Interviewer: What is the target?

Designer: The immunity protein Imm1 from Paenibacillus, possibly just one domain of it.

Interviewer: Its sequence is MYANDFNGEIVINTESQVVEFIRNRPAFNANQFIFTFEEIGIPQLCAFVRDDYCVLYFLDSEQKGTFASYGEDNIRDETITFYENVHGAEVVLASTMVITVKQMTDACTEFFKTKTRPTCIKWMEL

The starting nanobody, numbered sequentially along its chain, is QVQLVESGGGLVQAGGSLRLSCAVSGRTFFGRAMGWFRQAPGKEREFVAGIKAFGGPTYVADSAKGRFTISRDNAKNSVYLQMDSLKPEDTALYYCAALGPNSPGDVPEPENYDYWGQGTQVTVSS

Where is the site?

Designer: On a set of strands carrying both hydrophobic and polar side chains, and on neighbouring loops with several glutamates. All structures and binding effects here come from a model's calculations, not from measurement.

Interviewer: Take K52R with F54L, in CDR2. Lys52 makes a salt bridge with target Glu84, and Phe54 rests on target Cys46, Phe48 and Tyr57.

Designer: Predicted binding is weaker than for the start, our incumbent, and no reliable pose emerges. Arginine keeps the charge but changes its geometry, while leucine may cover the aromatic patch less well.

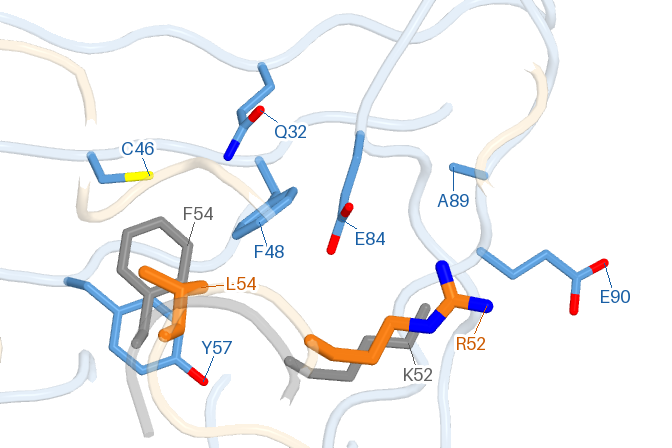
F54L and K52R near target Phe48, Tyr57 and Glu84, with old side chains gray, new ones orange and target residues blue. Only one of the repeated predictions is pictured each time, with dashes for its possible hydrogen bonds; the text counts only contacts that most of the models share.

Interviewer: What about G100F with N102Y, in CDR3? Gly100 grazes target Asn85, and Asn102 has a backbone hydrogen bond to target His87.

Designer: This mutant comes out behind in the prediction, its placement uncertain. Two added rings may crowd that target loop.

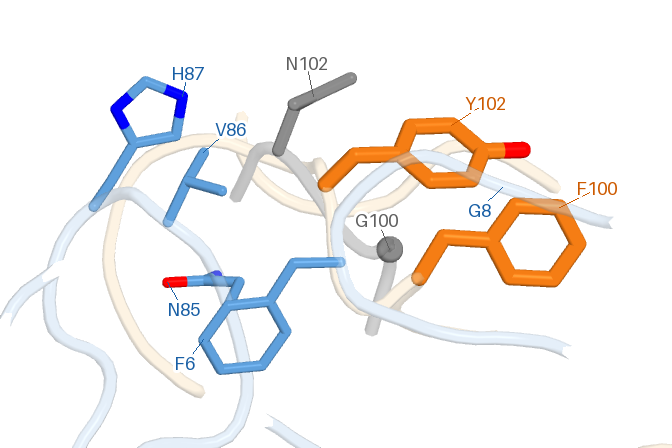
N102Y and G100F near target Asn85, Val86 and His87.

Interviewer: And T28R, F30L and G31S, in CDR1? Thr28 touches target Asn4 and Ile34, Phe30 lies against a patch including target Cys46, Tyr57 and Leu59, and Gly31's backbone bonds to target Gln32.

Designer: It underperforms in silico, without a dependable pose. Losing Phe30's broad ring is a plausible cause, though the three effects cannot be separated.

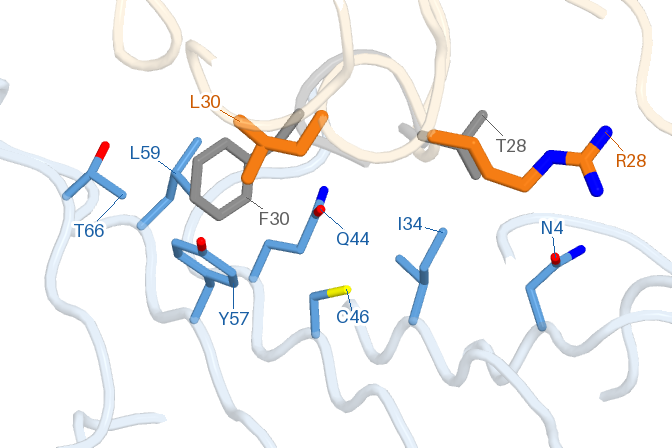
F30L and T28R near target Asn4, Ile34 and Tyr57.

Interviewer: G26S with S103P? Gly26 brushes target Glu39, and Ser103 makes a backbone hydrogen bond to target Asn85.

Designer: That is expected to be a weaker binder, with no settled position. Proline restricts the backbone and lacks an amide hydrogen, which could disturb that bond.

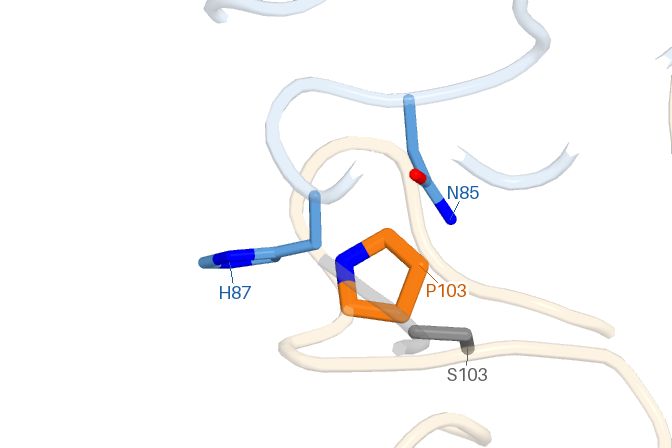
S103P near target Asn85 and His87.

Interviewer: Suppose F30M, K52R and F54R replace both phenylalanines on the target's hydrophobic patch and the lysine paired with its Glu84.

Designer: Predicted binding is far weaker, and the pose is unresolved. Both rings are gone, and a charge probably suits that patch poorly.

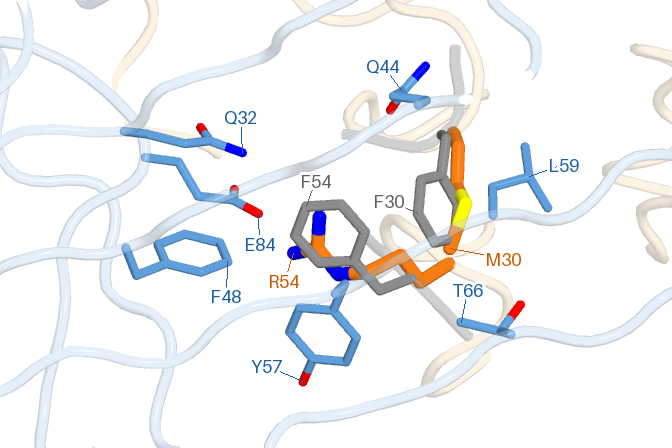
F30M and F54R near target Phe48, Tyr57 and Leu59.

Interviewer: How about N102Y with S103T, where the original residues make backbone bonds to target His87 and Asn85?

Designer: The mutant is inferior by the score and cannot be placed reliably. Extra bulk might distort CDR3.

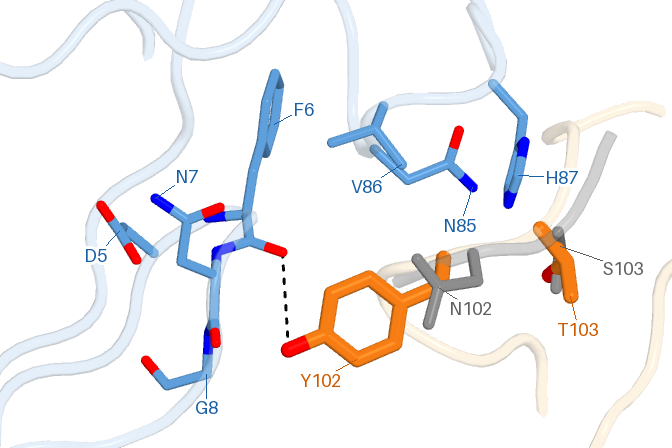
N102Y and S103T near target Phe6, Asn85 and His87.

Interviewer: Consider G26H, G31T and F54V. The glycines meet target Glu39 and Gln32, and Phe54 covers target Phe48 and Tyr57.

Designer: It falls behind in the prediction, with no clear pose. Valine may be too short, or CDR1 may miss its glycines' flexibility.

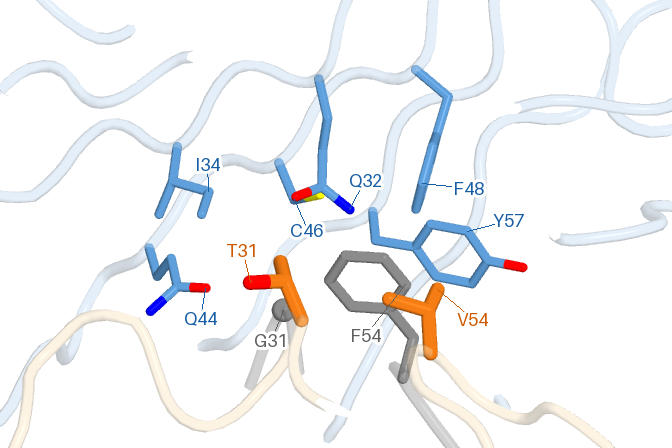
F54V and G31T near target Gln32, Phe48 and Tyr57.

Interviewer: And A53S with F54E? Ala53 only skims target Glu84, beside Phe54's aromatic contacts.

Designer: A much weaker binder is expected, its position undefined. Glutamate would put a negative charge on a hydrophobic surface near the target's acidic Glu84.

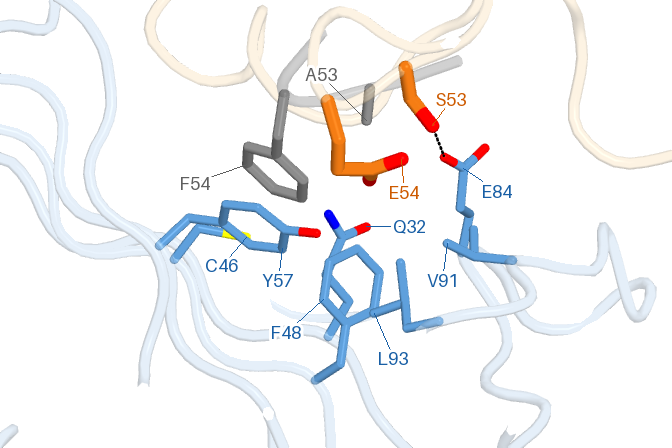
F54E and A53S near target Phe48, Tyr57 and Glu84.

Interviewer: What of R27S, F30Q and G100D? Arg27 forms salt bridges with target Glu9 and Glu39, Phe30 covers target Tyr57 and Leu59, and Gly100 grazes target Asn85.

Designer: This underperforms badly in silico and yields no trustworthy pose. It likely sacrifices both charge pairing and hydrophobic burial.

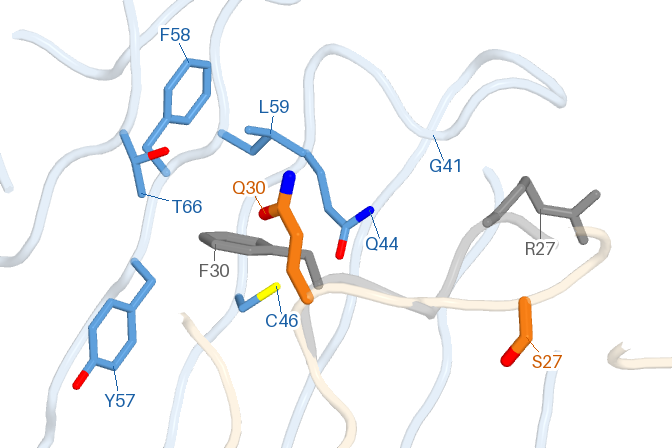
R27S and F30Q, overlaid on the incumbent's pose, near target Gln44, Tyr57 and Leu59.

Interviewer: R27I, F30Y and P104A? They alter the same salt-bridging arginine and packed phenylalanine, plus a proline lightly touching target His87.

Designer: The mutant is far inferior by the score, with an uncertain pose. Isoleucine cannot pair with glutamates, so the tyrosine need not be responsible.

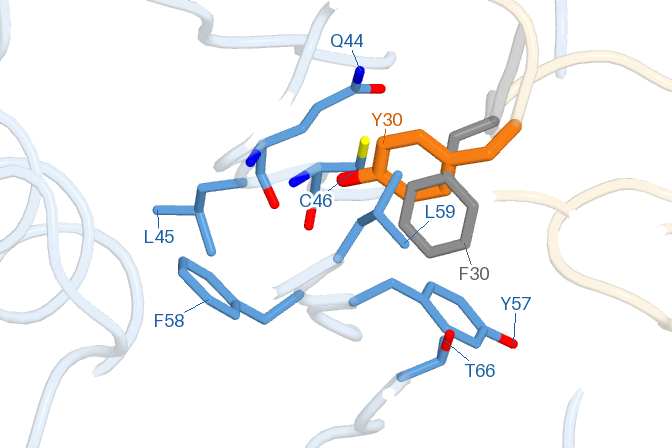
F30Y, overlaid on the incumbent's pose, near target Cys46, Tyr57 and Leu59.

Interviewer: Take T28Y with F54Y. Thr28 sits on target Asn4 and Ile34, and Phe54 on target Cys46, Phe48 and Tyr57.

Designer: Predicted binding is stronger, making this the incumbent. Tyr28 keeps threonine's contacts and hydrogen-bonds to target Glu9. Tyr54 keeps the ring packing, reaches target Leu59 and bonds to target Gln44. Framework Asn74 also bonds to target Thr66, although Phe30 loses some packing. Rings with polar tips seem to suit this mixed surface, but neither substitution earns sole credit.

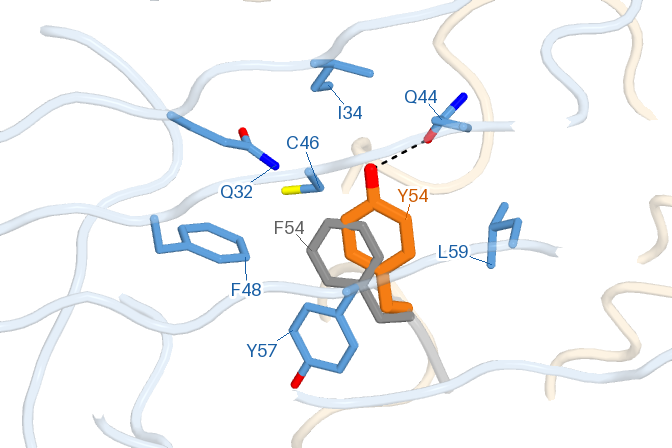
F54Y near target Gln44, Phe48, Tyr57 and Leu59.

Interviewer: From there, Y28P with R32S? Tyr28 bonds to target Glu9, and Arg32 just reaches target Asn4.

Designer: It comes out far behind in the prediction, lacking a credible pose. Proline removes the ring and hydroxyl and may bend CDR1.

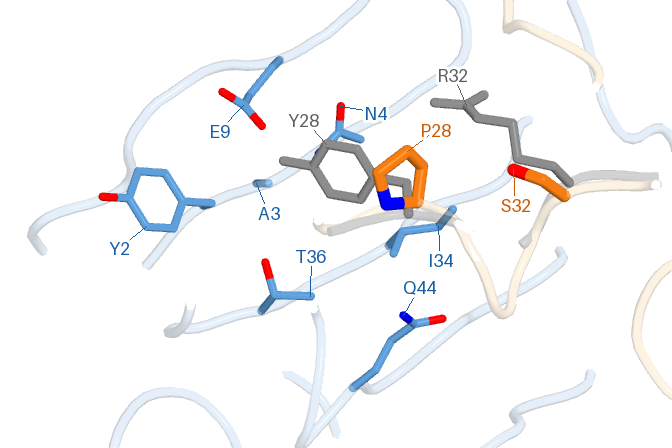
Y28P and R32S near target Asn4, Glu9 and Ile34.

Interviewer: L99K, G100W and S103A? Leu99 and Gly100 skim target Glu84 and Asn85, and Ser103 has its backbone bond to the latter.

Designer: Predicted binding weakens. None of the new residues holds a steady contact, and the nanobody shifts, losing Lys52's salt bridge and the hydrogen bonds of Tyr54 and Asn74. Changes in CDR3 apparently spread across the interface.

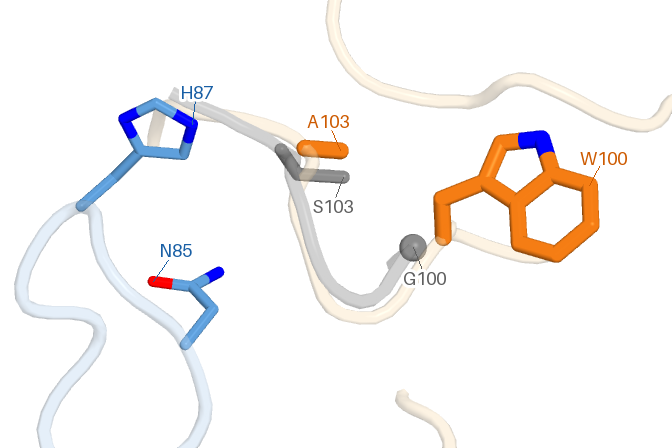
G100W and S103A near target Asn85 and His87.

Interviewer: And K52R, G105T and D106I? Lys52 holds target Glu84 and the backbone of target Glu90, Gly105 brushes target His87 and Ala89, and Asp106 has no stable partner.

Designer: This is expected to bind much more weakly, with no firm placement. All three K52R mutants have trailed, but always with other substitutions, so arginine is only a suspect.

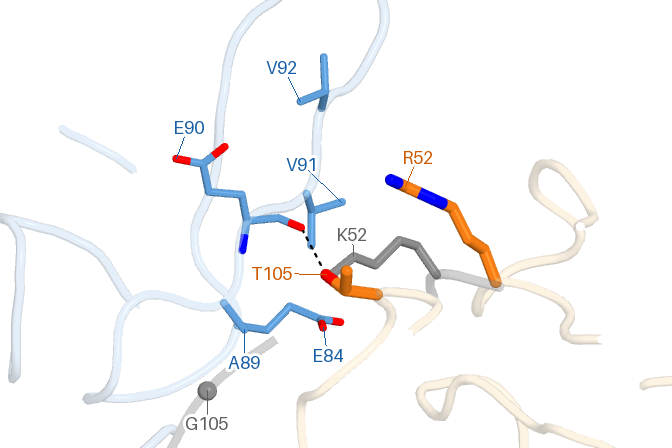
K52R and G105T near target Glu84, Ala89 and Glu90.

Interviewer: What about Y28T, P101F and N102F? Tyr28 packs on target Asn4, Glu9 and Ile34, Pro101 grazes target Asn85 and Val86, and Asn102 bonds to target His87.

Designer: It underperforms heavily in silico, and its pose is unclear. CDR1 gives up a ring, while CDR3 gains two that it may not accommodate.

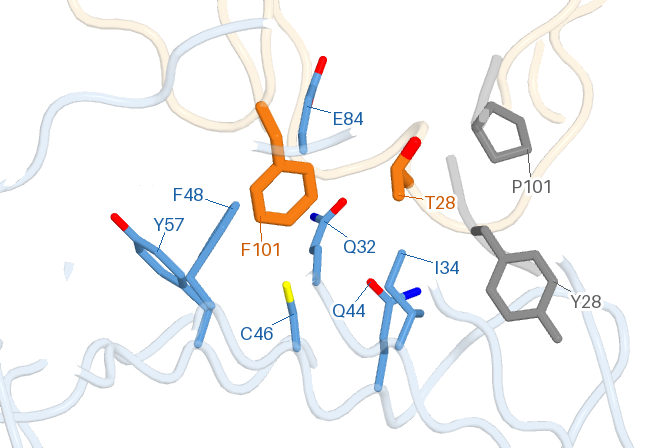
Y28T and P101F near target Gln32, Ile34 and Glu84.

Interviewer: Consider G26Y, R32Y and P104S. The old residues make only glancing contacts: Gly26 with target Glu39 and Ile40, Arg32 with target Asn4, and Pro104 with target His87.

Designer: The mutant is far superior by the score and becomes the incumbent. Tyr26 bonds to target Glu9, Tyr32 bonds to target Asn4 and packs on target Ile34, and Ser104 rests on target His87. Tyr28 trades its Glu9 bond for one to the backbone of target Ala3 and spreads onto target Tyr2 and Thr36. Tyr54 loses its Gln44 bond. The gain plausibly comes from filling underused positions together.

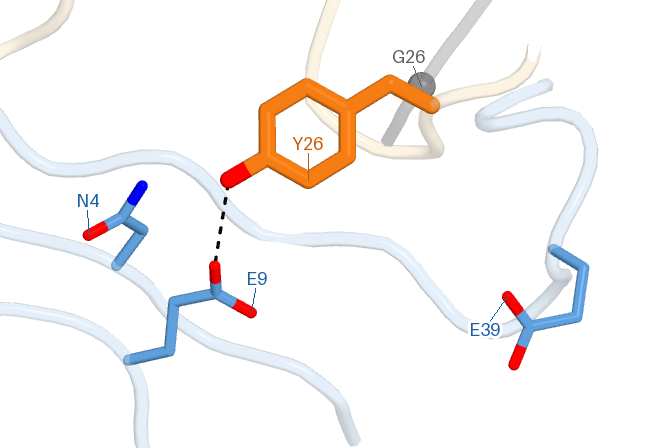
G26Y near target Asn4, Glu9 and Glu39.

Interviewer: F30W with N102F? Phe30 here spans target Gln44, Cys46, Tyr57, Phe58, Leu59 and Thr66, while Asn102 lies against target Phe6 and Gly8.

Designer: Predicted binding is much weaker, with no convincing pose. Either larger residue could overfill its space.

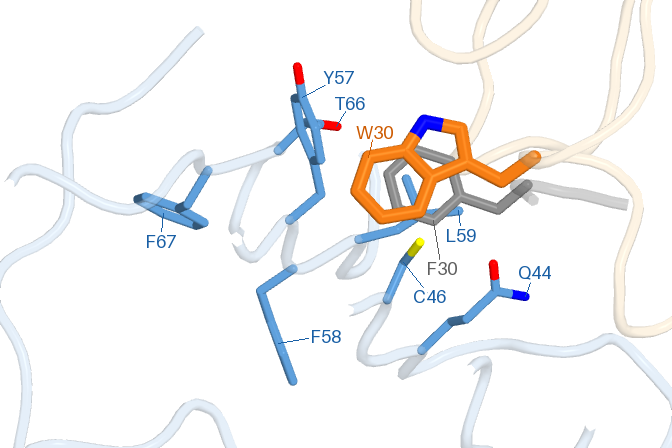
F30W near target Cys46, Tyr57 and Leu59.

Interviewer: And Y28T, Y54F and N102G? Tyr28 covers the target's first strand, Tyr54 now bonds to target Gln32, and Asn102 touches target Phe6 and Gly8.

Designer: It comes out well behind in the prediction. Thr28 retains only target Ile34, Phe54 keeps the packing without the hydrogen bond, and Gly102 makes little contact. Tyr26 and Tyr32 lose their hydrogen bonds too. Despite small gains at Arg27 and Ala53, this suggests the tyrosines work as a group, though N102G may contribute.

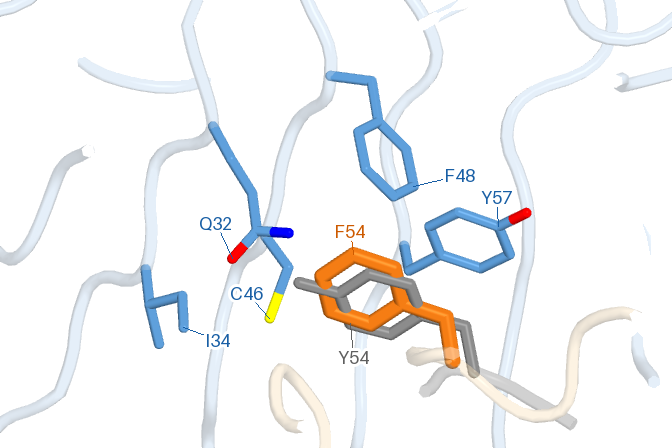
Y54F near target Gln32, Phe48 and Tyr57.

Interviewer: Which design is best overall?

Designer: The one carrying G26Y, T28Y, R32Y, F54Y and P104S, predicted to bind far more strongly than the start, with a confidently modelled interface.

Its sequence is QVQLVESGGGLVQAGGSLRLSCAVSYRYFFGYAMGWFRQAPGKEREFVAGIKAYGGPTYVADSAKGRFTISRDNAKNSVYLQMDSLKPEDTALYYCAALGPNSSGDVPEPENYDYWGQGTQVTVSS

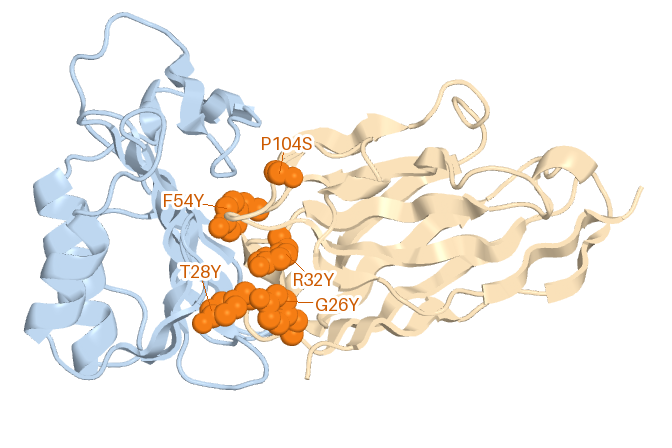
The final complex, target pale blue and binder pale orange, with side chains that differ from the start as orange spheres.

Interviewer: So what does this target want?

Designer: The predictions favor tyrosines at nanobody positions 26, 28 and 32, offering packing and hydrogen bonds around target Asn4, Glu9 and Ile34. They favor Phe30 and Tyr54 on the patch around target Cys46 and Tyr57, with Arg27 pairing with target Glu9 and Glu39, and Lys52 with target Glu84. In CDR3, modest side chains such as Pro101, Asn102 and Ser104 fit against the target's loops.

They disfavor nonaromatic residues at 30 and 54, especially a charge at 54, as well as tryptophan at 30, losing Arg27, and large rings at 100 to 102. Since substitutions always came in groups, each of these preferences is an inference.